Shaping a nanobody against a RelE/ParE family toxin

How does a binder hold a surface where oily side chains lie among charged ones? It must cover the hydrophobic groups without leaving the polar ones stranded from both water and partners. A largely helical site on a type II toxin-antitoxin system RelE/ParE family toxin from Verrucomicrobiota poses this problem.

The target sequence: MDVRIEDSAERDLLNGFWFYEDQDPGMGEYFLTKIREEIQELAGCGGVHRKRHGFHFCPARRFPHGFYYQITSETVKVYAVLDCRRSPRWIRRQLNSR

The starting nanobody: QVQLQESGGGLVQAGGSLRLSCTTSGFSLALWIISWFRQAPGEEREFVGAIRVPGGKTDYADSVKGRFTISRDNAKNTFYLQMNSLKTEDTAVYYCAAKNIVTGSGPDEYDYWGQGTQVTVSS

Folding the sequences together gives this model.
């Protein structure tokens, strides 16, 4: 399956990049590299994850984030990449706007 | 659709300067690597330099380091290659290329290419 990153998820990824890069130079690039690897894996096994808040949910392995996605016409569309350490209320608010 | 268009090529004397532009369209958010490549007749295309849009980090081939600079106009989604102290060896067709950091093809593959612009450095 093809994988697409929706605008809202790109914003999440940019926010994640700066969050880690501000802590240690180069960590933003490392974050994006590892997230890319895991997002590409969704192309092979998309749709096997149970849903949360109307989206398929897959926890990231290298970072405390989760991928929220849907499948449309054999395309995995990633709508959010959110830090799972944030409150459930905050996560719901983010997803409701997507 | 992502599209790239180079401009600013031309004829210049050795020791001179030239600035190339790469105008981008179809980009909605800034998770991209923009790179410059060049190809001289009978040679394979070679890497010149790159800019990572988040963070603005640049990297250059050793043959151009200190002479060439990549920059971005944040207001216009235009990327520049400033070429100073030009040598006849810099004569080539220059291409800009782009890939998305997250969804792009492998680490050395670029998914979108411009048509190229000729730079000719005379002695």
């Amino acid at each position: 399956m093809d994988v697409r990153i929706e605008d809202s998820a790109e914003r999440d990824l940019l926010n994640g990049f700066w969050f880690y890069e501000d802590q240690d130079p180069g960590m933003g690039e490392y974050f994006l590299t590892k997230i890319r690897e895991e997002i590409q894996e969704l192309a092979g096994c998309g749709g096997v994850h149970r849903k949360r808040h109307g989206f398929h949910f897959c926890p990231a392995r290298r970072f405390p984030h989760g991928f929220y996605y849907q499948i449309t016409s054999e395309t995995v569309k990633v709508y959010a990449v959110l830090d799972c350490r944030r409150s459930p209320r905050w996560i719901r608010r983010q997803l409701n706007s997507r | 659709q992502v599209q790239l268009q180079e401009s600013g090529g031309g004829l210049v004397q050795a020791g001179g300067s030239l600035r190339l532009s790469c105008t981008t369209s179809g980009f909605s958010l800034a998770l991209w690597i923009i790179s410059w490549f060049r190809q001289a007749p009978g040679e394979e295309r070679e890497f010149v330099g790159a800019i990572r849009v988040p963070g603005g980090k640049t990297d250059y081939a050793d043959s151009v380091k200190g002479r060439f600079t990549i920059s971005r106009d944040n207001a216009k989604n235009t990327f520049y290659l400033q070429m100073n102290s030009l040598k006849t060896e810099d004569t080539a067709v220059y291409y800009c290329a782009a890939k998305n950091i997250v969804t792009g093809s492998g680490p050395d593959e670029y998914d979108y290419w411009g048509q190229g612009t000729q730079v000719t450095v005379s002695s």

Every complex here is a computed model, and every outcome a prediction drawn from it rather than a measurement. Residues are numbered sequentially along each chain, not by an antibody scheme. The nanobody's binding loops are CDR1, CDR2 and CDR3, and each variant is built on and compared with the baseline, the best design so far.

What happens with tryptophan in place of Ser105, a CDR3 residue that only grazes the target's Arg36? The variant ranks far lower, and serine stays. The model cannot place this nanobody reliably, perhaps because the large indole ring has no room beside the interface.

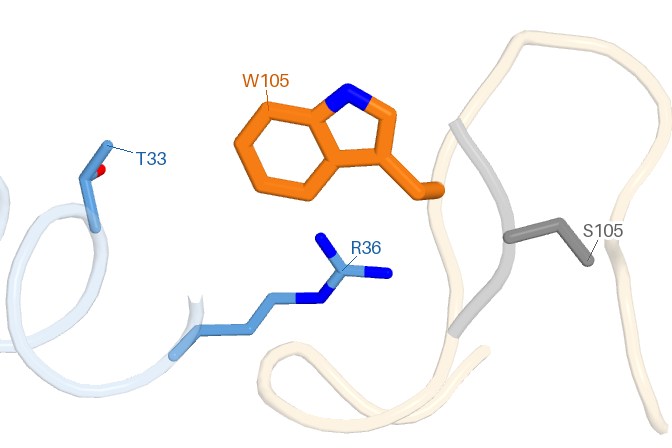
Tryptophan (orange) in place of Ser105 (gray), with the target's Thr33 and Arg36 in blue. Only one of the repeated predictions is pictured each time, with dashes for its possible hydrogen bonds; the discussion ignores those that don't recur across predictions.

In CDR2, Lys57 forms a salt bridge with the target's Glu29, so what does arginine in its place do? Predicted binding is stronger, and the mutation joins the baseline. Arg57 keeps the salt bridge and also rests against Glu29, probably because its flat guanidinium group offers more surface with the same charge.

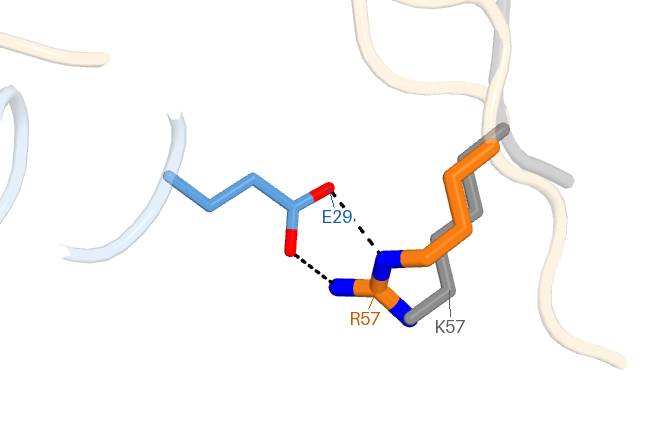
Arginine in place of Lys57, beside the target's Glu29.

How about serine in place of Gly104, whose backbone in CDR3 hydrogen-bonds to the target's Arg36? This variant is inferior by the score and is set aside. Serine keeps that bond and adds its own to Arg36, but the binder's Val102 loses its backbone bond to the same arginine. The new contact seems to come at a neighbour's expense.

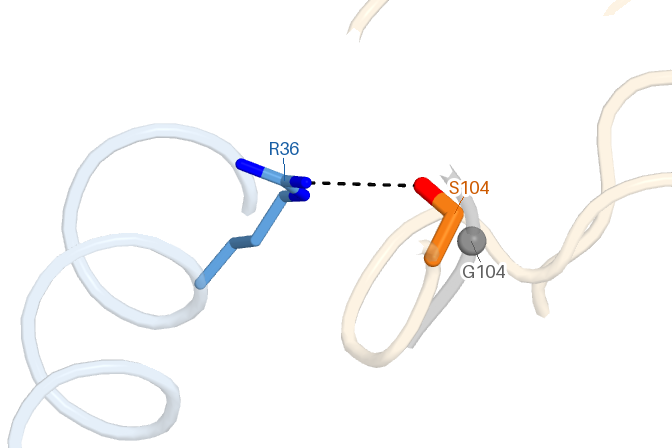
Serine in place of Gly104, with the target's Arg36.

Ala30 in CDR1 lies against the target's Glu10. What follows from glycine in its place? The nanobody is much less likely to bind, by the model, so alanine remains. No dependable complex emerges; losing the methyl group may both remove a contact and loosen the loop.

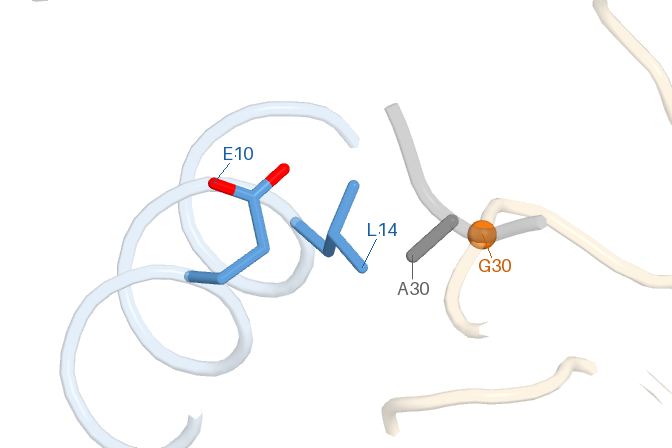
Glycine in place of Ala30, near the target's Glu10 and Leu14.

What of tyrosine in place of Gly104, with its backbone bond to the target's Arg36? The ranking is about level, and the baseline keeps glycine. Tyrosine retains the bond and leans on Arg36, while the binder's Ile101 and Val102 lose their backbone bonds to it and the binder's Arg52 loses its salt bridge to the target's Glu29. Added packing plausibly offsets those losses.

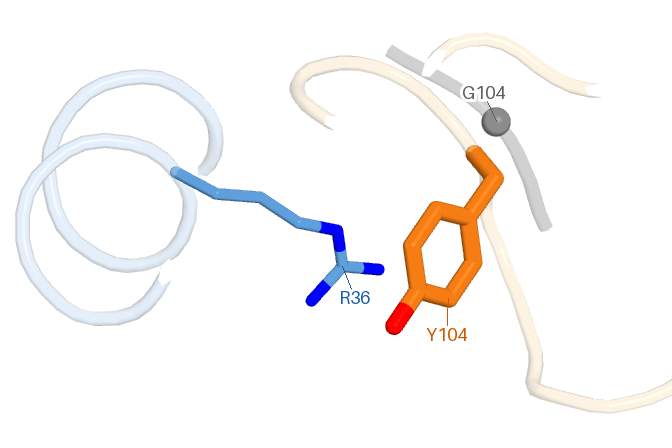
Tyrosine in place of Gly104, with the target's Arg36.

Leu31 in CDR1 nestles among the target's Glu10, Leu13 and Leu32. How does glycine fare in its place? Predicted binding is far weaker, and leucine is retained. The variant has no trustworthy placement, likely because nothing is left to cover the target's leucines.

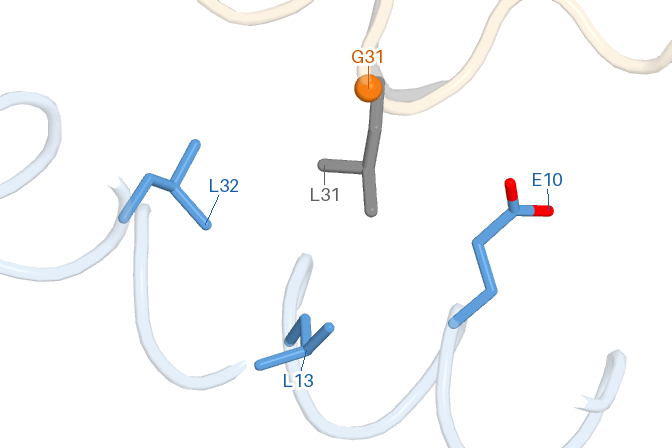
Glycine in place of Leu31, overlaid on the baseline pose, with the target's Glu10, Leu13 and Leu32.

What comes of tryptophan in place of Thr103, the CDR3 residue resting on Ile5 in a target strand? The modelled interface deteriorates sharply, and the mutation is dropped. The model finds no convincing arrangement, which suggests that the ring is too bulky for the space beside the strand.

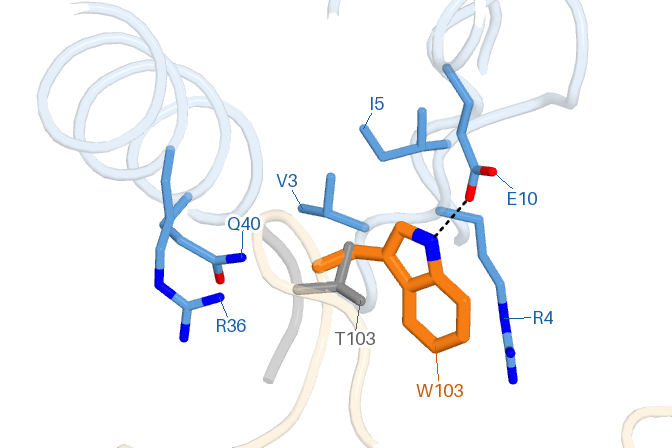
Tryptophan in place of Thr103, with target residues including Val3, Ile5 and Arg36.

In the current baseline, the backbone of Ser105 hydrogen-bonds to the target's Arg36. Where does proline in its place rank? It ranks higher and is carried forward. Pro105 only brushes Arg36, so contacts do not explain the gain. Proline restricts the backbone and may steady CDR3 in a useful shape.

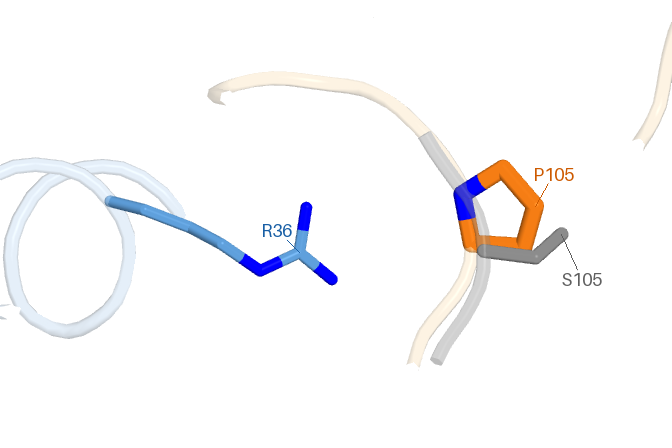
Proline in place of Ser105, near the target's Arg36.

What does serine in place of Thr103 do, given threonine's contact with the target's Ile5? Predicted binding is weaker, so threonine stays. Serine merely skims the target's Val3, Ile5, Arg36 and Gln40. The binder's Asn100 gains a hydrogen bond to the target's Glu10, but that apparently cannot repay the packing lost with the methyl group.

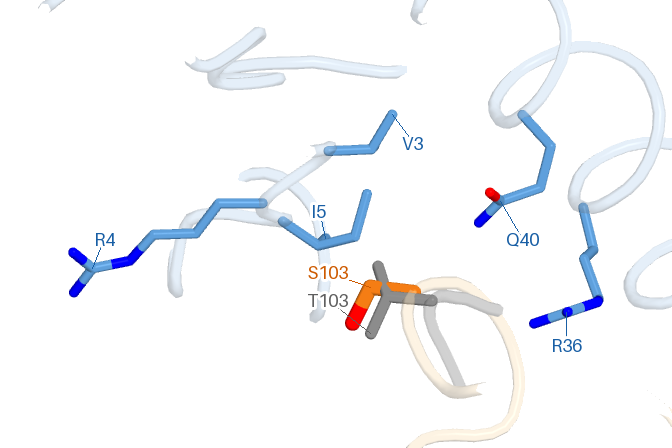
Serine in place of Thr103, with the target's Val3, Arg4, Ile5, Arg36 and Gln40.

And tyrosine in place of Thr103, at that same contact with the target's Ile5? It is far inferior by the score and is not kept. Tyrosine lies against the target's Arg4 and Ile5, but the binder's Val102 stops packing against the target's Arg36. As with tryptophan, a large ring may push the loop out of position.

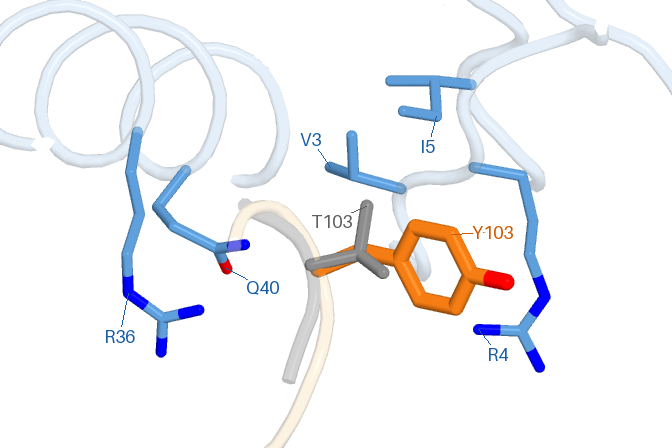
Tyrosine in place of Thr103, with the target's Val3, Arg4, Ile5, Arg36 and Gln40.

Gly55 in CDR2 makes only glancing contact with the target's Phe17 and Trp18. What if arginine takes its place? Binding becomes much less likely, by the model, and the baseline stands. The docking is too uncertain to read, though the loop may need glycine's small size or backbone freedom here.

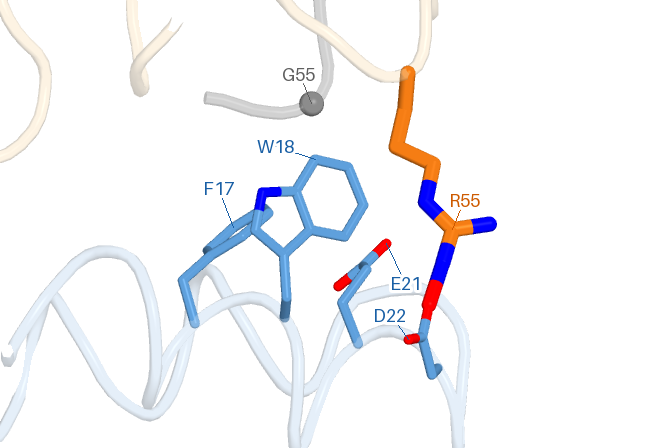
Arginine in place of Gly55, near the target's Phe17, Trp18, Glu21 and Asp22.

Val102 in CDR3 sits among the target's Ile5, Leu13, Arg36 and Ile39, its backbone hydrogen-bonded to Arg36 and Gln40. How does isoleucine do in its place? The modelled interface improves, making this the new baseline. Ile102 keeps all those contacts, and the binder's Arg52 gains packing against the target's Glu29. The extra carbon probably fills the hydrophobic hollow more completely.

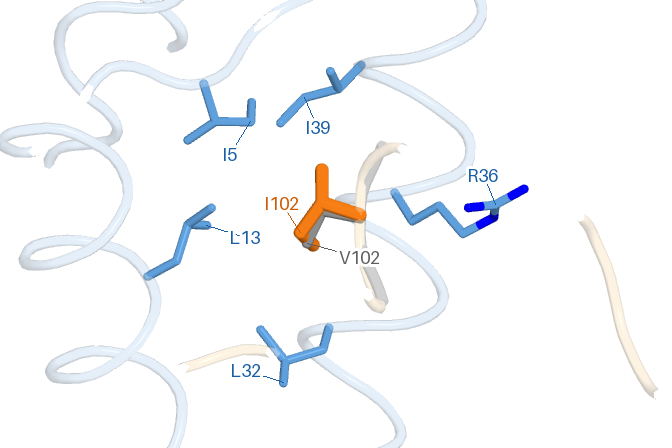
Isoleucine in place of Val102, among the target's Ile5, Leu13, Leu32, Arg36 and Ile39.

What about asparagine in place of Leu31, which now touches the target's Leu14 as well as Glu10, Leu13 and Leu32? The variant ranks far lower and is discarded. No reliable binding mode appears. Asparagine is close to leucine in size but polar, so together with glycine it suggests that this spot needs hydrophobic bulk.

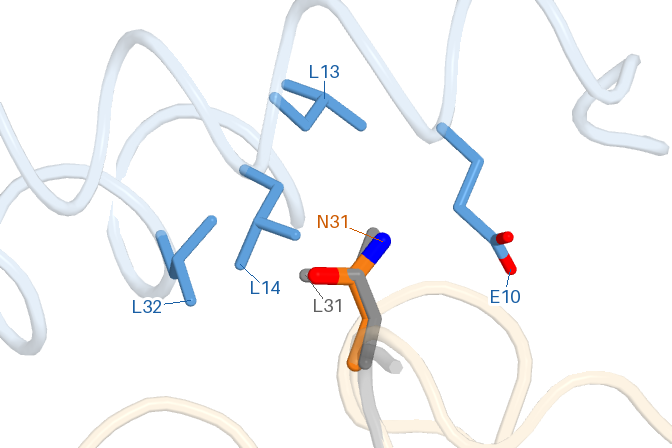
Asparagine in place of Leu31, overlaid on the baseline pose, with the target's Glu10, Leu13, Leu14 and Leu32.

Arg52 in CDR2 presses against the target's Glu29 and pairs with its charge. What is the effect of tryptophan in its place? Predicted binding is essentially unchanged, and arginine is kept. Tryptophan lies against Glu29 without a salt bridge, so its broad surface may compensate for the missing charge.

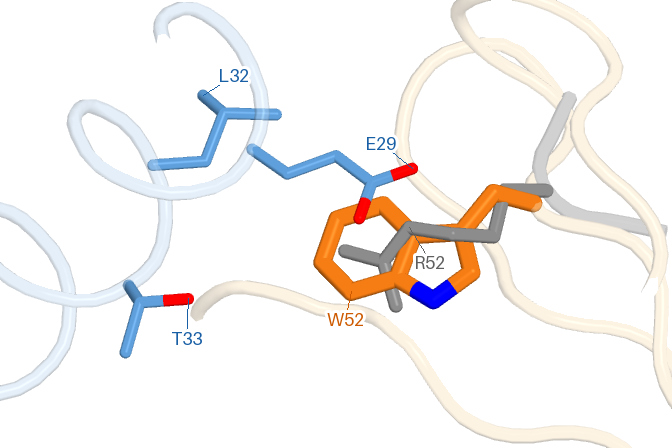
Tryptophan in place of Arg52, with the target's Glu29, Leu32 and Thr33.

How does glutamate in place of Gly104 fare, where the backbone bonds to the target's positively charged Arg36? Predicted binding is much weaker, leaving glycine in the baseline. The backbone bond survives, but no salt bridge to Arg36 forms. The binder's Ser28 loses its hydrogen bond to the target's Glu10, and its Arg52 loses both packing and charge pairing with the target's Glu29. Glutamate may shift the nanobody without supplying the packing that tyrosine offers.

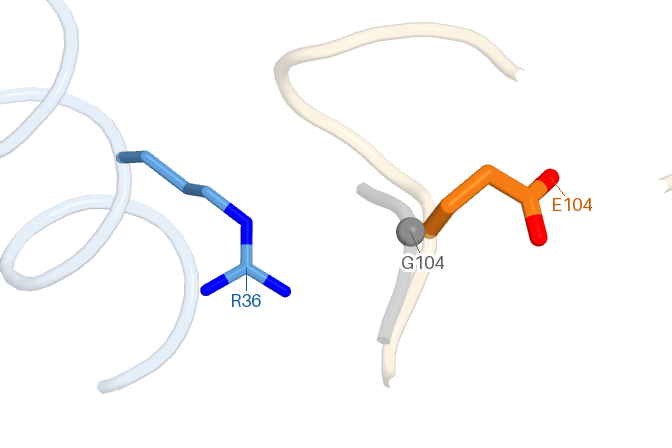
Glutamate in place of Gly104, with the target's Arg36.

What results from leucine in place of Pro54, the CDR2 residue lying on the target's Phe17? The modelled interface deteriorates greatly, and proline stays. The model settles on no credible complex. Since leucine is also hydrophobic, proline's compact ring or its hold on the backbone is probably what matters.

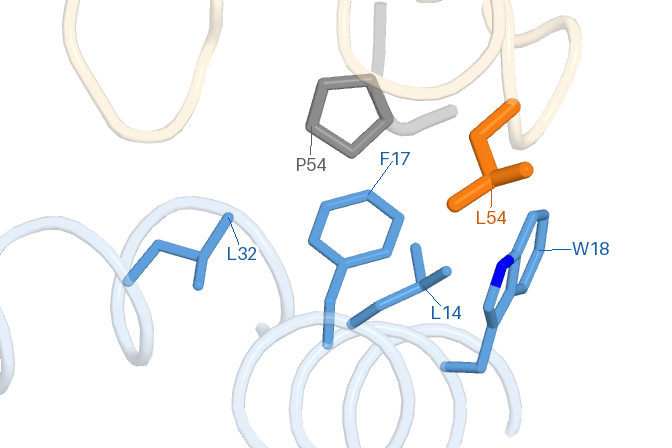
Leucine in place of Pro54, with the target's Leu14, Phe17, Trp18 and Leu32.

The best design overall carries arginine in place of Lys57, isoleucine in place of Val102 and proline in place of Ser105. It ranks far higher than the start, and its interface is predicted with confidence.

Its sequence: QVQLQESGGGLVQAGGSLRLSCTTSGFSLALWIISWFRQAPGEEREFVGAIRVPGGRTDYADSVKGRFTISRDNAKNTFYLQMNSLKTEDTAVYYCAAKNIITGPGPDEYDYWGQGTQVTVSS

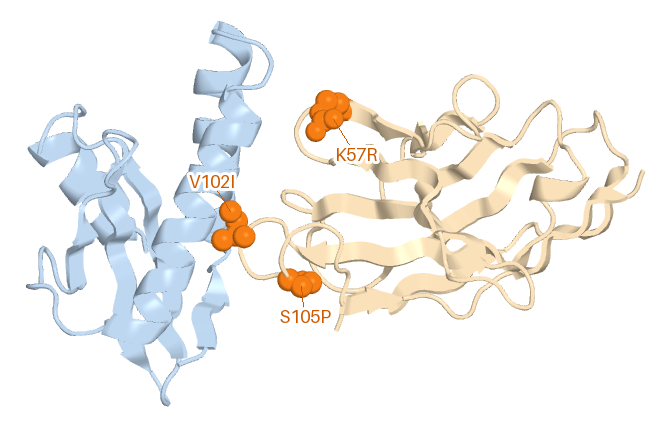
The final complex, with the target pale blue, the binder pale orange and the side chains that differ from the start as orange spheres.

What, then, does this target want from a binder? The predictions favor well-fitted hydrophobic side chains at the centre: Leu31 against the target's Leu13, Leu14 and Leu32, Ile101 against its Leu32, and Ile102 among its Ile5, Leu13 and Ile39. Around them they favor polar partners, with the CDR3 backbone bonded to the target's Arg36 and Gln40, Ser28 to its Glu10, and Arg57 paired with its Glu29. Binder position 52 accepts either arginine or tryptophan.

Elsewhere in the loops the predictions favor compact residues: Ala30, Pro54, Gly55, Thr103 and Pro105, along with Gly104, which tyrosine matches but does not surpass. They argue against large side chains at 55, 103 and 105, glycine at 30 or 31, asparagine at 31, leucine at 54, serine at 103, and serine or glutamate at 104. In these models, a new contact is worth having only if it outweighs what it disturbs.